# Side-chain changes in a minibinder against SAS0884

The starting design was a 78-residue minibinder modelled against strands and loops of SAS0884, a putative phosphoesterase from Staphylococcus aureus.

Target sequence: MILGLALIPSKSFQEAVDSYRKRYDKQYSRIKPHVTIKAPFEIEDGDLDSVIEQVRARINGIPAVEVHATKASSFKPTNNVIYFKVAKTDDLEELFNRFNGEDFYGEAEHVFVPHFTIAQGLSSQEFEDIFGQVALAGVDHKEIIDELTLLRFDDDEDKWKVIETFKLA

Starting binder: GPIILDFSEEEFEELLREAKEYLEEGIESEMIEILMEMFQVTVGALVDFLEIVRQAGKLGKPFKFSYDGQDYKIIVRR

This is the structural model for those sequences.
């Protein structure tokens, strides 16, 4: 099975982000708005309970994290993804580090850039048509997220589903 | 092979400073304009990109990406 770990924002902010994602994110229907903590990783189906206990142990002592979306940006020139940039605090970086060392299904391939994806799967022309308007509208949203969410990809429904949540201190 | 861009920490910090001054104060730089044209990015996107590259350099990691069919590797030496 394929799993991931993410921070899920309040329903009101999910709706705000989804006002863009409905039009511009080809993955809109597969996953809710989120900040990725651990990118998709594969496990044997029989290992799920062990993974849950490992996650529970690894979050020990991590406080609830502030998520502050501060502006629209892009990953250009790397790719044509548009995102809301999240301020990288010490607590958020610690949470990321707890799950991205070699001892938990591999190290992260990339530097941690916490964000909410707004648009992806864009051609260069689609990017040029969209980015200016998203950037001009902007974002300024702050909340405390006190749960880490474990998601599983459901191949039959083509969706990521919540299977467990873990309380941050 | 990939195009390798190798910077000392001092050289990279100067490049980033020039990009920020261009963005915030309108102080033009030929090097920043070349990079904007080469990668087809605004100076705002360039600053965000260079900040990510700086973070990779602090971890002692090269930053790898592909653009327009060409592979790049940026090294920021501590």
């Amino acid at each position: 099975m394929i799993l991931g770990l993410a921070l899920i924002p309040s329903k009101s902010f999910q709706e705000a982000v989804d006002s863009y994602r409905k039009r511009y994110d080809k993955q809109y229907s597969r996953i809710k708005p989120h900040v990725t903590i651990k990118a998709p990783f594969e496990i044997e189906d029989g290992d799920l309970d062990s993974v849950i206990e490992q996650v529970r142990a690894r979050i020990n002592g991590i406080p609830a994290v502030e998520v502050h979306a501060t502006k629209a940006s892009s990953f250009k020139p790397t790719n044509n993804v548009i995102y809301f940039k999240v301020a990288k605090t010490d607590d958020l970086e610690e949470l990321f580090n707890r799950f991205n060392g070699e001892d938990f299904y591999g190290e992260a391939e990339h530097v941690f850039v916490p964000h909410f994806t707004i648009a992806q799967g864009l051609s260069s022309q689609e990017f040029e048509d969209i980015f200016g308007q998203v950037a001009l509208a902007g974002v300024d949203h702050k909340e405390i997220i006190d749960e880490l969410t474990l998601l599983r990809f459901d191949d039959d429904e083509d969706k990521w589903k919540v299977i467990e949540t873990f309380k941050l201190a | 092979g990939p195009i390798i861009l190798d910077f000392s920490e001092e050289e990279f910090e100067e490049l980033l400073r020039e990009a920020k001054e261009y963005l915030e104060e309108g102080i033009e730089s030929e090097m920043i304009e070349i990079l904007m044209e080469m990668f087809q990015v605004t100076v705002g996107a360039l600053v965000d990109f260079l900040e990510i590259v700086r973070q990779a350099g602090k971890l002692g990691k090269p930053f790898k990406f592909s653009y327009d069919g060409q592979d790049y590797k940026i090294i920021v030496r501590r």

Binder residues Phe39, Val41, Phe49, Phe65 and Tyr67 gathered around Pro77 in a target loop. Along the binder's third helix, Asp48 paired with target Lys71 and Lys85, Ile52 rested on target Phe75 and Val113, and Gln55 reached target Lys88 and Val111.

All structures and binding changes described here were computed, not measured. Each mutant was built on the best design so far, the incumbent, and compared with it.

## Asp48Gln + Ser66Leu

Besides its salt bridges, binder Asp48 made a hydrogen bond to target Ser73, while Ser66, in the binder's second strand, only grazed target Pro77 and Thr78. Replacing them with glutamine and leucine was predicted to impair binding severely. No reliable bound arrangement emerged. Losing the negative charge beside the target lysines was the likelier cause, although this mutant did not separate the mutations.

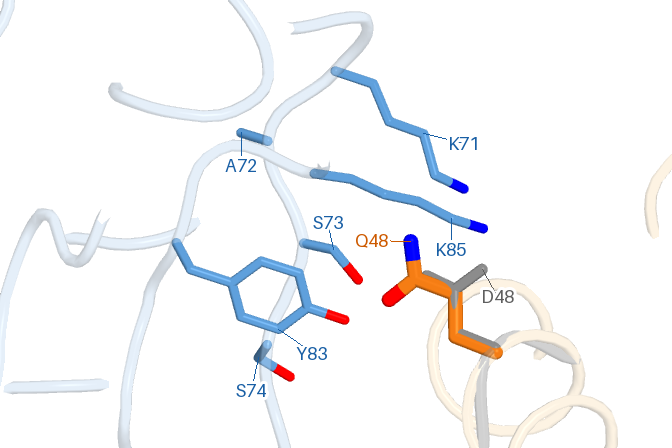
Asp48Gln, laid onto the incumbent's pose near target Lys71, Ser73 and Lys85, with the old side chain gray, the new one orange and target residues blue. Dashes in these pictures mark polar contacts in a single prediction; the text follows the consensus of the predictions, so the two can differ.

## Phe39Leu

Phe39, in the binder's second helix, lay against target Pro77. With leucine there, the modelled interaction became far weaker. The binder could no longer be placed with confidence, suggesting that the smaller, branched side chain was a poor substitute for a flat phenyl ring against proline.

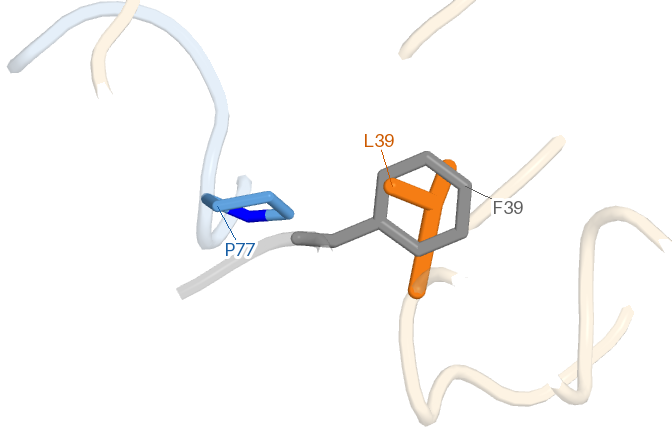
Phe39Leu beside target Pro77.

## Ala45Gln

Ala45, in the binder's third helix, lightly touched target Ser74 and Lys76. Glutamine came out ahead in the prediction and was carried forward. It kept those faint contacts and also brushed Phe127 and Phe131 in a target helix. Its longer reach may have helped, but such marginal contacts did not clearly explain the gain.

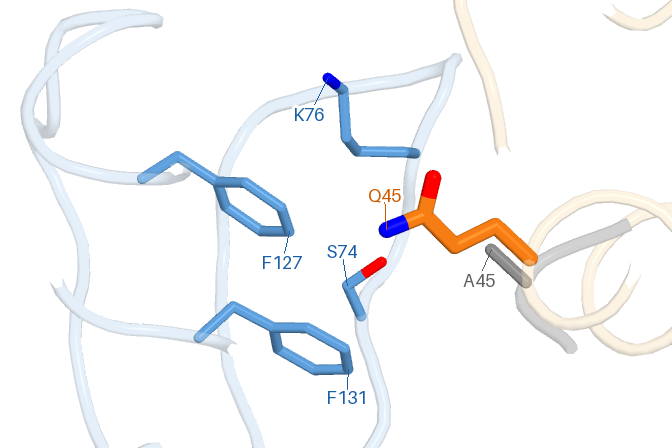
Ala45Gln with target Ser74, Lys76, Phe127 and Phe131.

## Gln55Glu + Tyr67His

Binder Gln55 hydrogen-bonded to target Lys88 and leaned on Val111, while Tyr67, in the binder's second strand, met target Pro77. The double mutation was computed to be favorable, and this mutant became the incumbent. Glu55 formed a salt bridge with Lys88 but gave up the packing on Val111; His67 stayed against Pro77. The charge pair may have contributed, but neither mutation was tested alone.

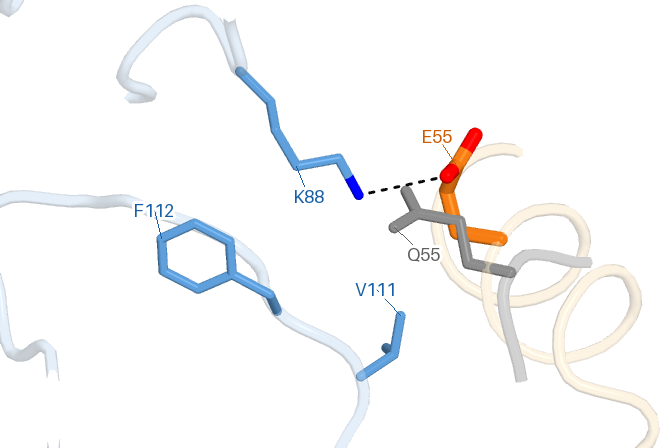
Gln55Glu with target Lys88, Val111 and Phe112.

## Phe39Met

Methionine replaced the ring of binder Phe39 against target Pro77. The change was predicted to diminish binding and was dropped. Met39 still met the proline, and binder Gln45 now settled against target Lys76. A flexible chain probably matched the proline less well than the rigid phenyl ring had.

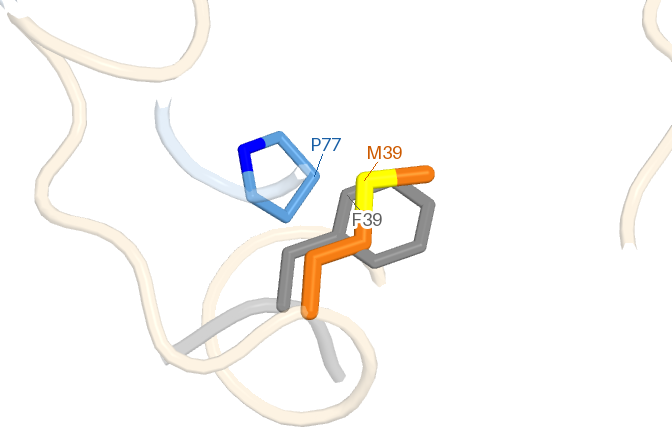
Phe39Met next to target Pro77.

## Phe49Ile

Phe49 pressed on target Pro77 from the binder's third helix. The isoleucine mutant came out far behind in the prediction, with no dependable placement on the target. Isoleucine probably could not fill the ring's space beside the proline.

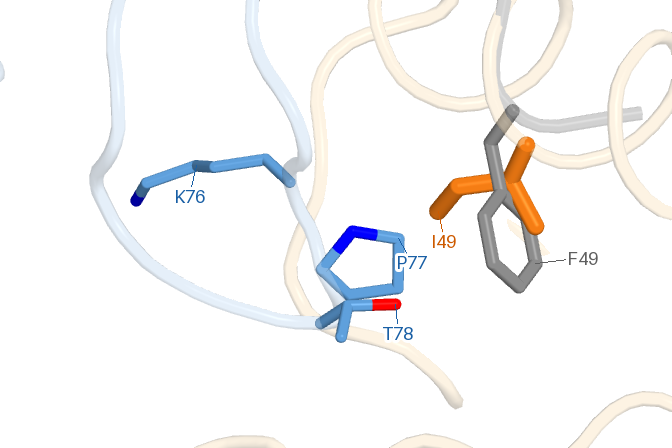
Phe49Ile, superimposed on the incumbent's pose, near target Lys76, Pro77 and Thr78.

## Ser66Lys

Binder Ser66, in glancing contact with target Pro77 and Thr78, was changed to lysine. Predicted binding was essentially unchanged, so serine stayed. Lysine made the same faint contacts, its added length and charge apparently finding no partner.

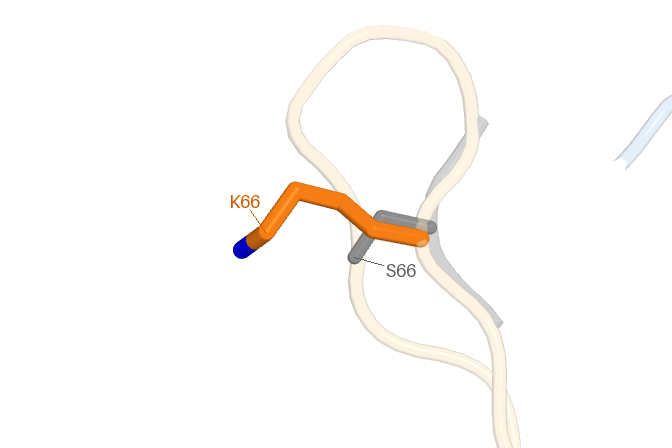
Ser66Lys, with no target residue close enough to be drawn.

## Glu55Tyr

Tyrosine replaced binder Glu55, the salt-bridge partner of target Lys88. The modelled interaction was about as strong as before, and glutamate was retained. Tyr55 lay against target Lys88, Glu93, Val111 and Phe112 and hydrogen-bonded to Glu93. Broader packing and a hydrogen bond seemingly made up for the lost charge pair without surpassing it.

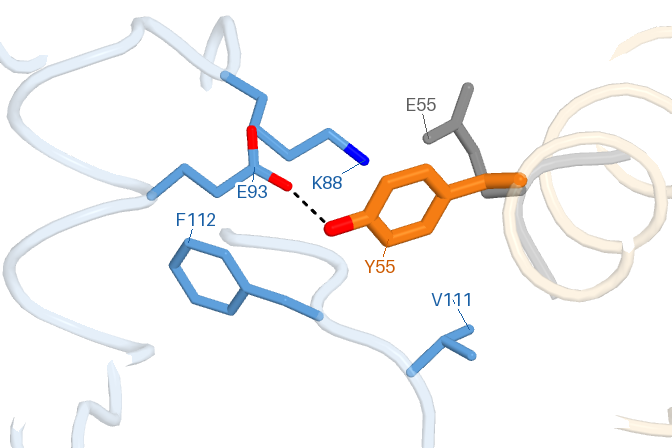
Glu55Tyr among target Lys88, Glu93, Val111 and Phe112.

## Gly44Asp

Gly44, in the binder's third helix, had no consistent contact with the target. Aspartate there was predicted to boost binding greatly and joined the incumbent. Asp44 formed a salt bridge with target Lys71, and the bridge from binder Asp48 to target Lys85, seen at the start, reappeared. Binder Glu55 also came near the like-charged target Glu93. The gain probably arose from placing another carboxylate by the lysines, one helical turn from Asp48; replacing glycine may also have steadied the helix.

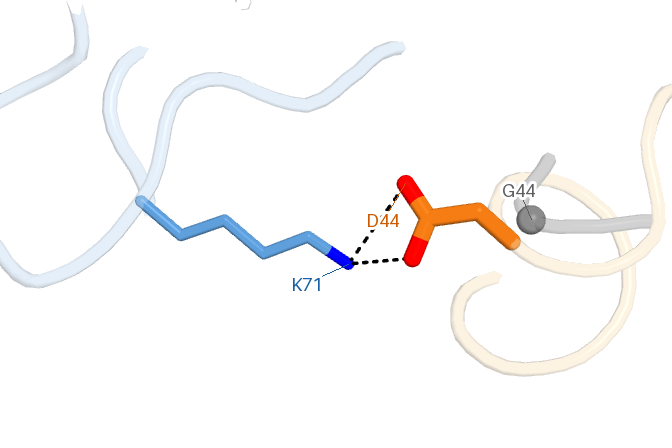
Gly44Asp beside target Lys71.

## Val41Met

Val41, in a binder loop, nestled against target Lys76 and Pro77. Methionine was computed to be strongly unfavorable. It touched the same residues, and binder Gln40 gained a backbone hydrogen bond to Lys76, so the contacts did not account for the loss. The site may simply have suited a compact side chain.

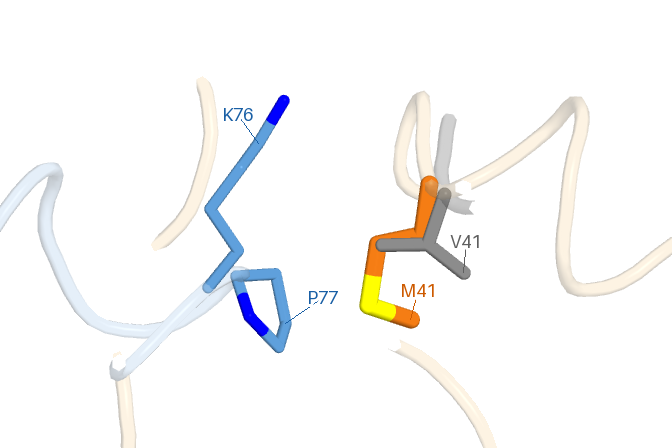
Val41Met with target Lys76 and Pro77.

## Ser66Leu

Binder Ser66, at the fringe of target Pro77 and Thr78, was now changed to leucine on its own. The mutant came out roughly level in the prediction and was not kept. Leu66 remained peripheral. Binder His67 gained a hydrogen bond to the Pro77 backbone, while binder Glu51 lost a salt bridge to target Lys85 and binder Leu59 lost its packing against target Val111. Although the background differed, this result pointed to Asp48Gln as the damaging half of the earlier pair.

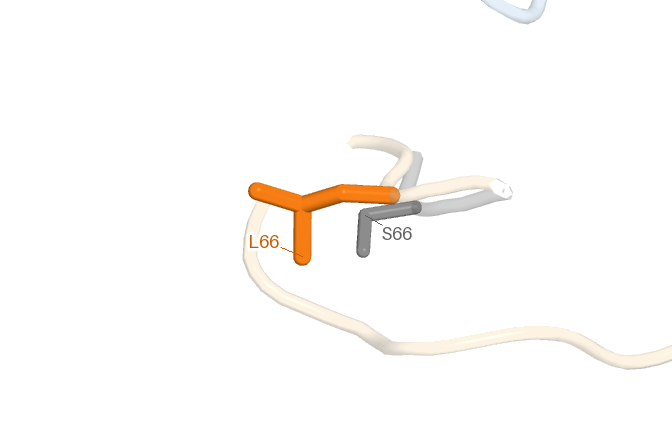
Ser66Leu, with no target residue near enough to appear.

## Phe49Leu

Leucine took the place of binder Phe49 against target Pro77. The modelled interaction weakened sharply. Leu49 still reached the proline and binder Gln45 gained contact with target Lys76, but binder Leu59 came away from target Val111. Together with the isoleucine result, this suggested that position 49 depended on phenylalanine's size and shape as well as its hydrophobicity.

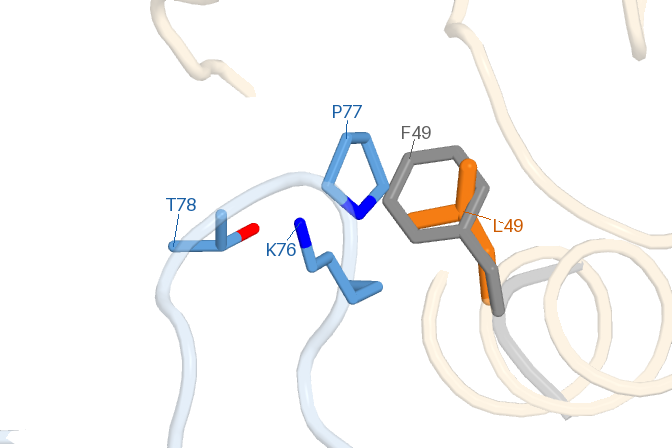
Phe49Leu near target Lys76, Pro77 and Thr78.

## Phe39Leu + Ala56Thr

Binder Phe39 rested on target Pro77, and Ala56, in the binder's third helix, scarcely reached target Val111. Changing them to leucine and threonine was predicted to impair binding, and the incumbent stood. Both new residues kept the old contacts, and binder Glu55 moved away from target Glu93. Phe39Leu was the likelier culprit, given its earlier result alone, although this time the model retained a bound arrangement.

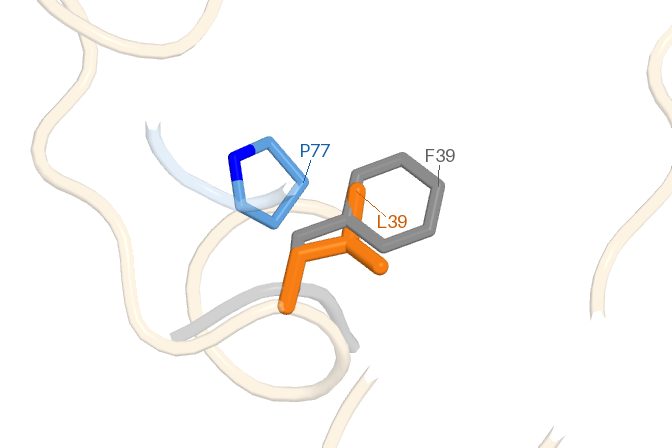
Phe39Leu in the double mutant, beside target Pro77.

## Phe39Trp + Phe49Tyr

Binder Phe39 and Phe49, both against target Pro77, were exchanged for larger aromatic residues. This mutant came out behind in the prediction. Trp39 stayed on Pro77, while Tyr49 spread across target Phe75, Lys76, Pro77 and Thr78 and hydrogen-bonded to Thr78. Binder Gln40 and His67 gained backbone-mediated hydrogen bonds to target Lys76 and Pro77, respectively. The added contacts did not explain the decline. Extra bulk may have disturbed the fit, but neither mutation could be singled out.

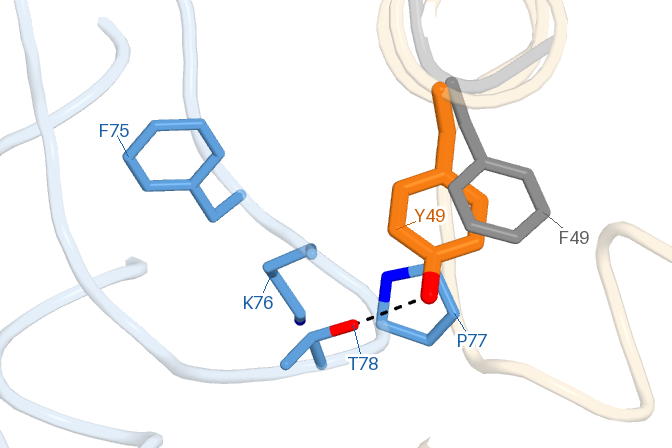
Phe49Tyr with target Phe75, Lys76, Pro77 and Thr78.

## Asp48Glu

Binder Asp48 bridged target Lys71 and Lys85 and hydrogen-bonded to target Ser73. Lengthening it to glutamate was computed to be unfavorable. Glu48 kept the salt bridges and lay along Lys85, but the bond to Ser73 disappeared. Binder Leu59 also left target Val111, and binder Glu55 drew away from target Glu93. Since the charge was preserved, aspartate's shorter reach probably mattered.

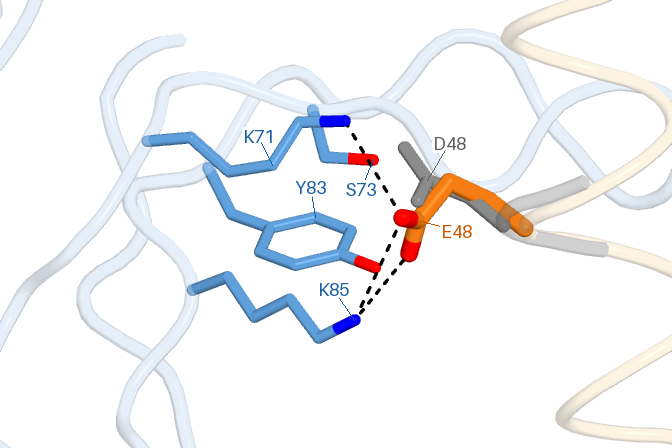
Asp48Glu among target Lys71, Ser73, Tyr83 and Lys85.

## Ala45Gln + Gln55Glu + Tyr67His + Gly44Asp

The best design carried these four mutations. Its interface was modelled with confidence, and it was predicted to bind far better than the starting design.

Final binder: GPIILDFSEEEFEELLREAKEYLEEGIESEMIEILMEMFQVTVDQLVDFLEIVREAGKLGKPFKFSHDGQDYKIIVRR

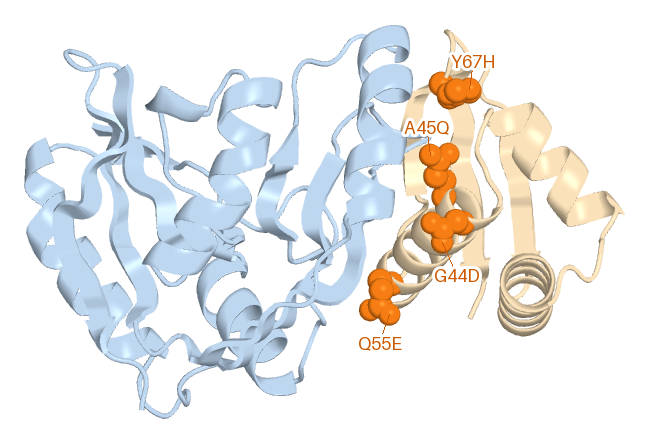
The whole final complex, with the target pale blue, the binder pale orange and side chains that differ from the start as orange spheres.

Against this target, the predictions favored a close-fitting cluster around Pro77: phenylalanine at binder positions 39 and 49 and compact valine at 41, accompanied by Phe65 and His67. They also favored an acidic third helix, with Asp44 and Asp48 facing target Lys71, and Asp48 and Glu51 facing target Lys85. Binder Ile52 and Leu59, which were never varied, supplied hydrophobic packing alongside.

Elsewhere in the binder, glutamine was preferred to alanine at 45, position 55 accepted glutamate or tyrosine near target Lys88, and position 66 tolerated lysine or leucine. The predictions argued against aliphatic replacements for Phe39 or Phe49, enlarging both rings together, lengthening Val41 or Asp48, and probably removing the charge at 48. Keeping or adding contacts did not by itself improve predicted binding.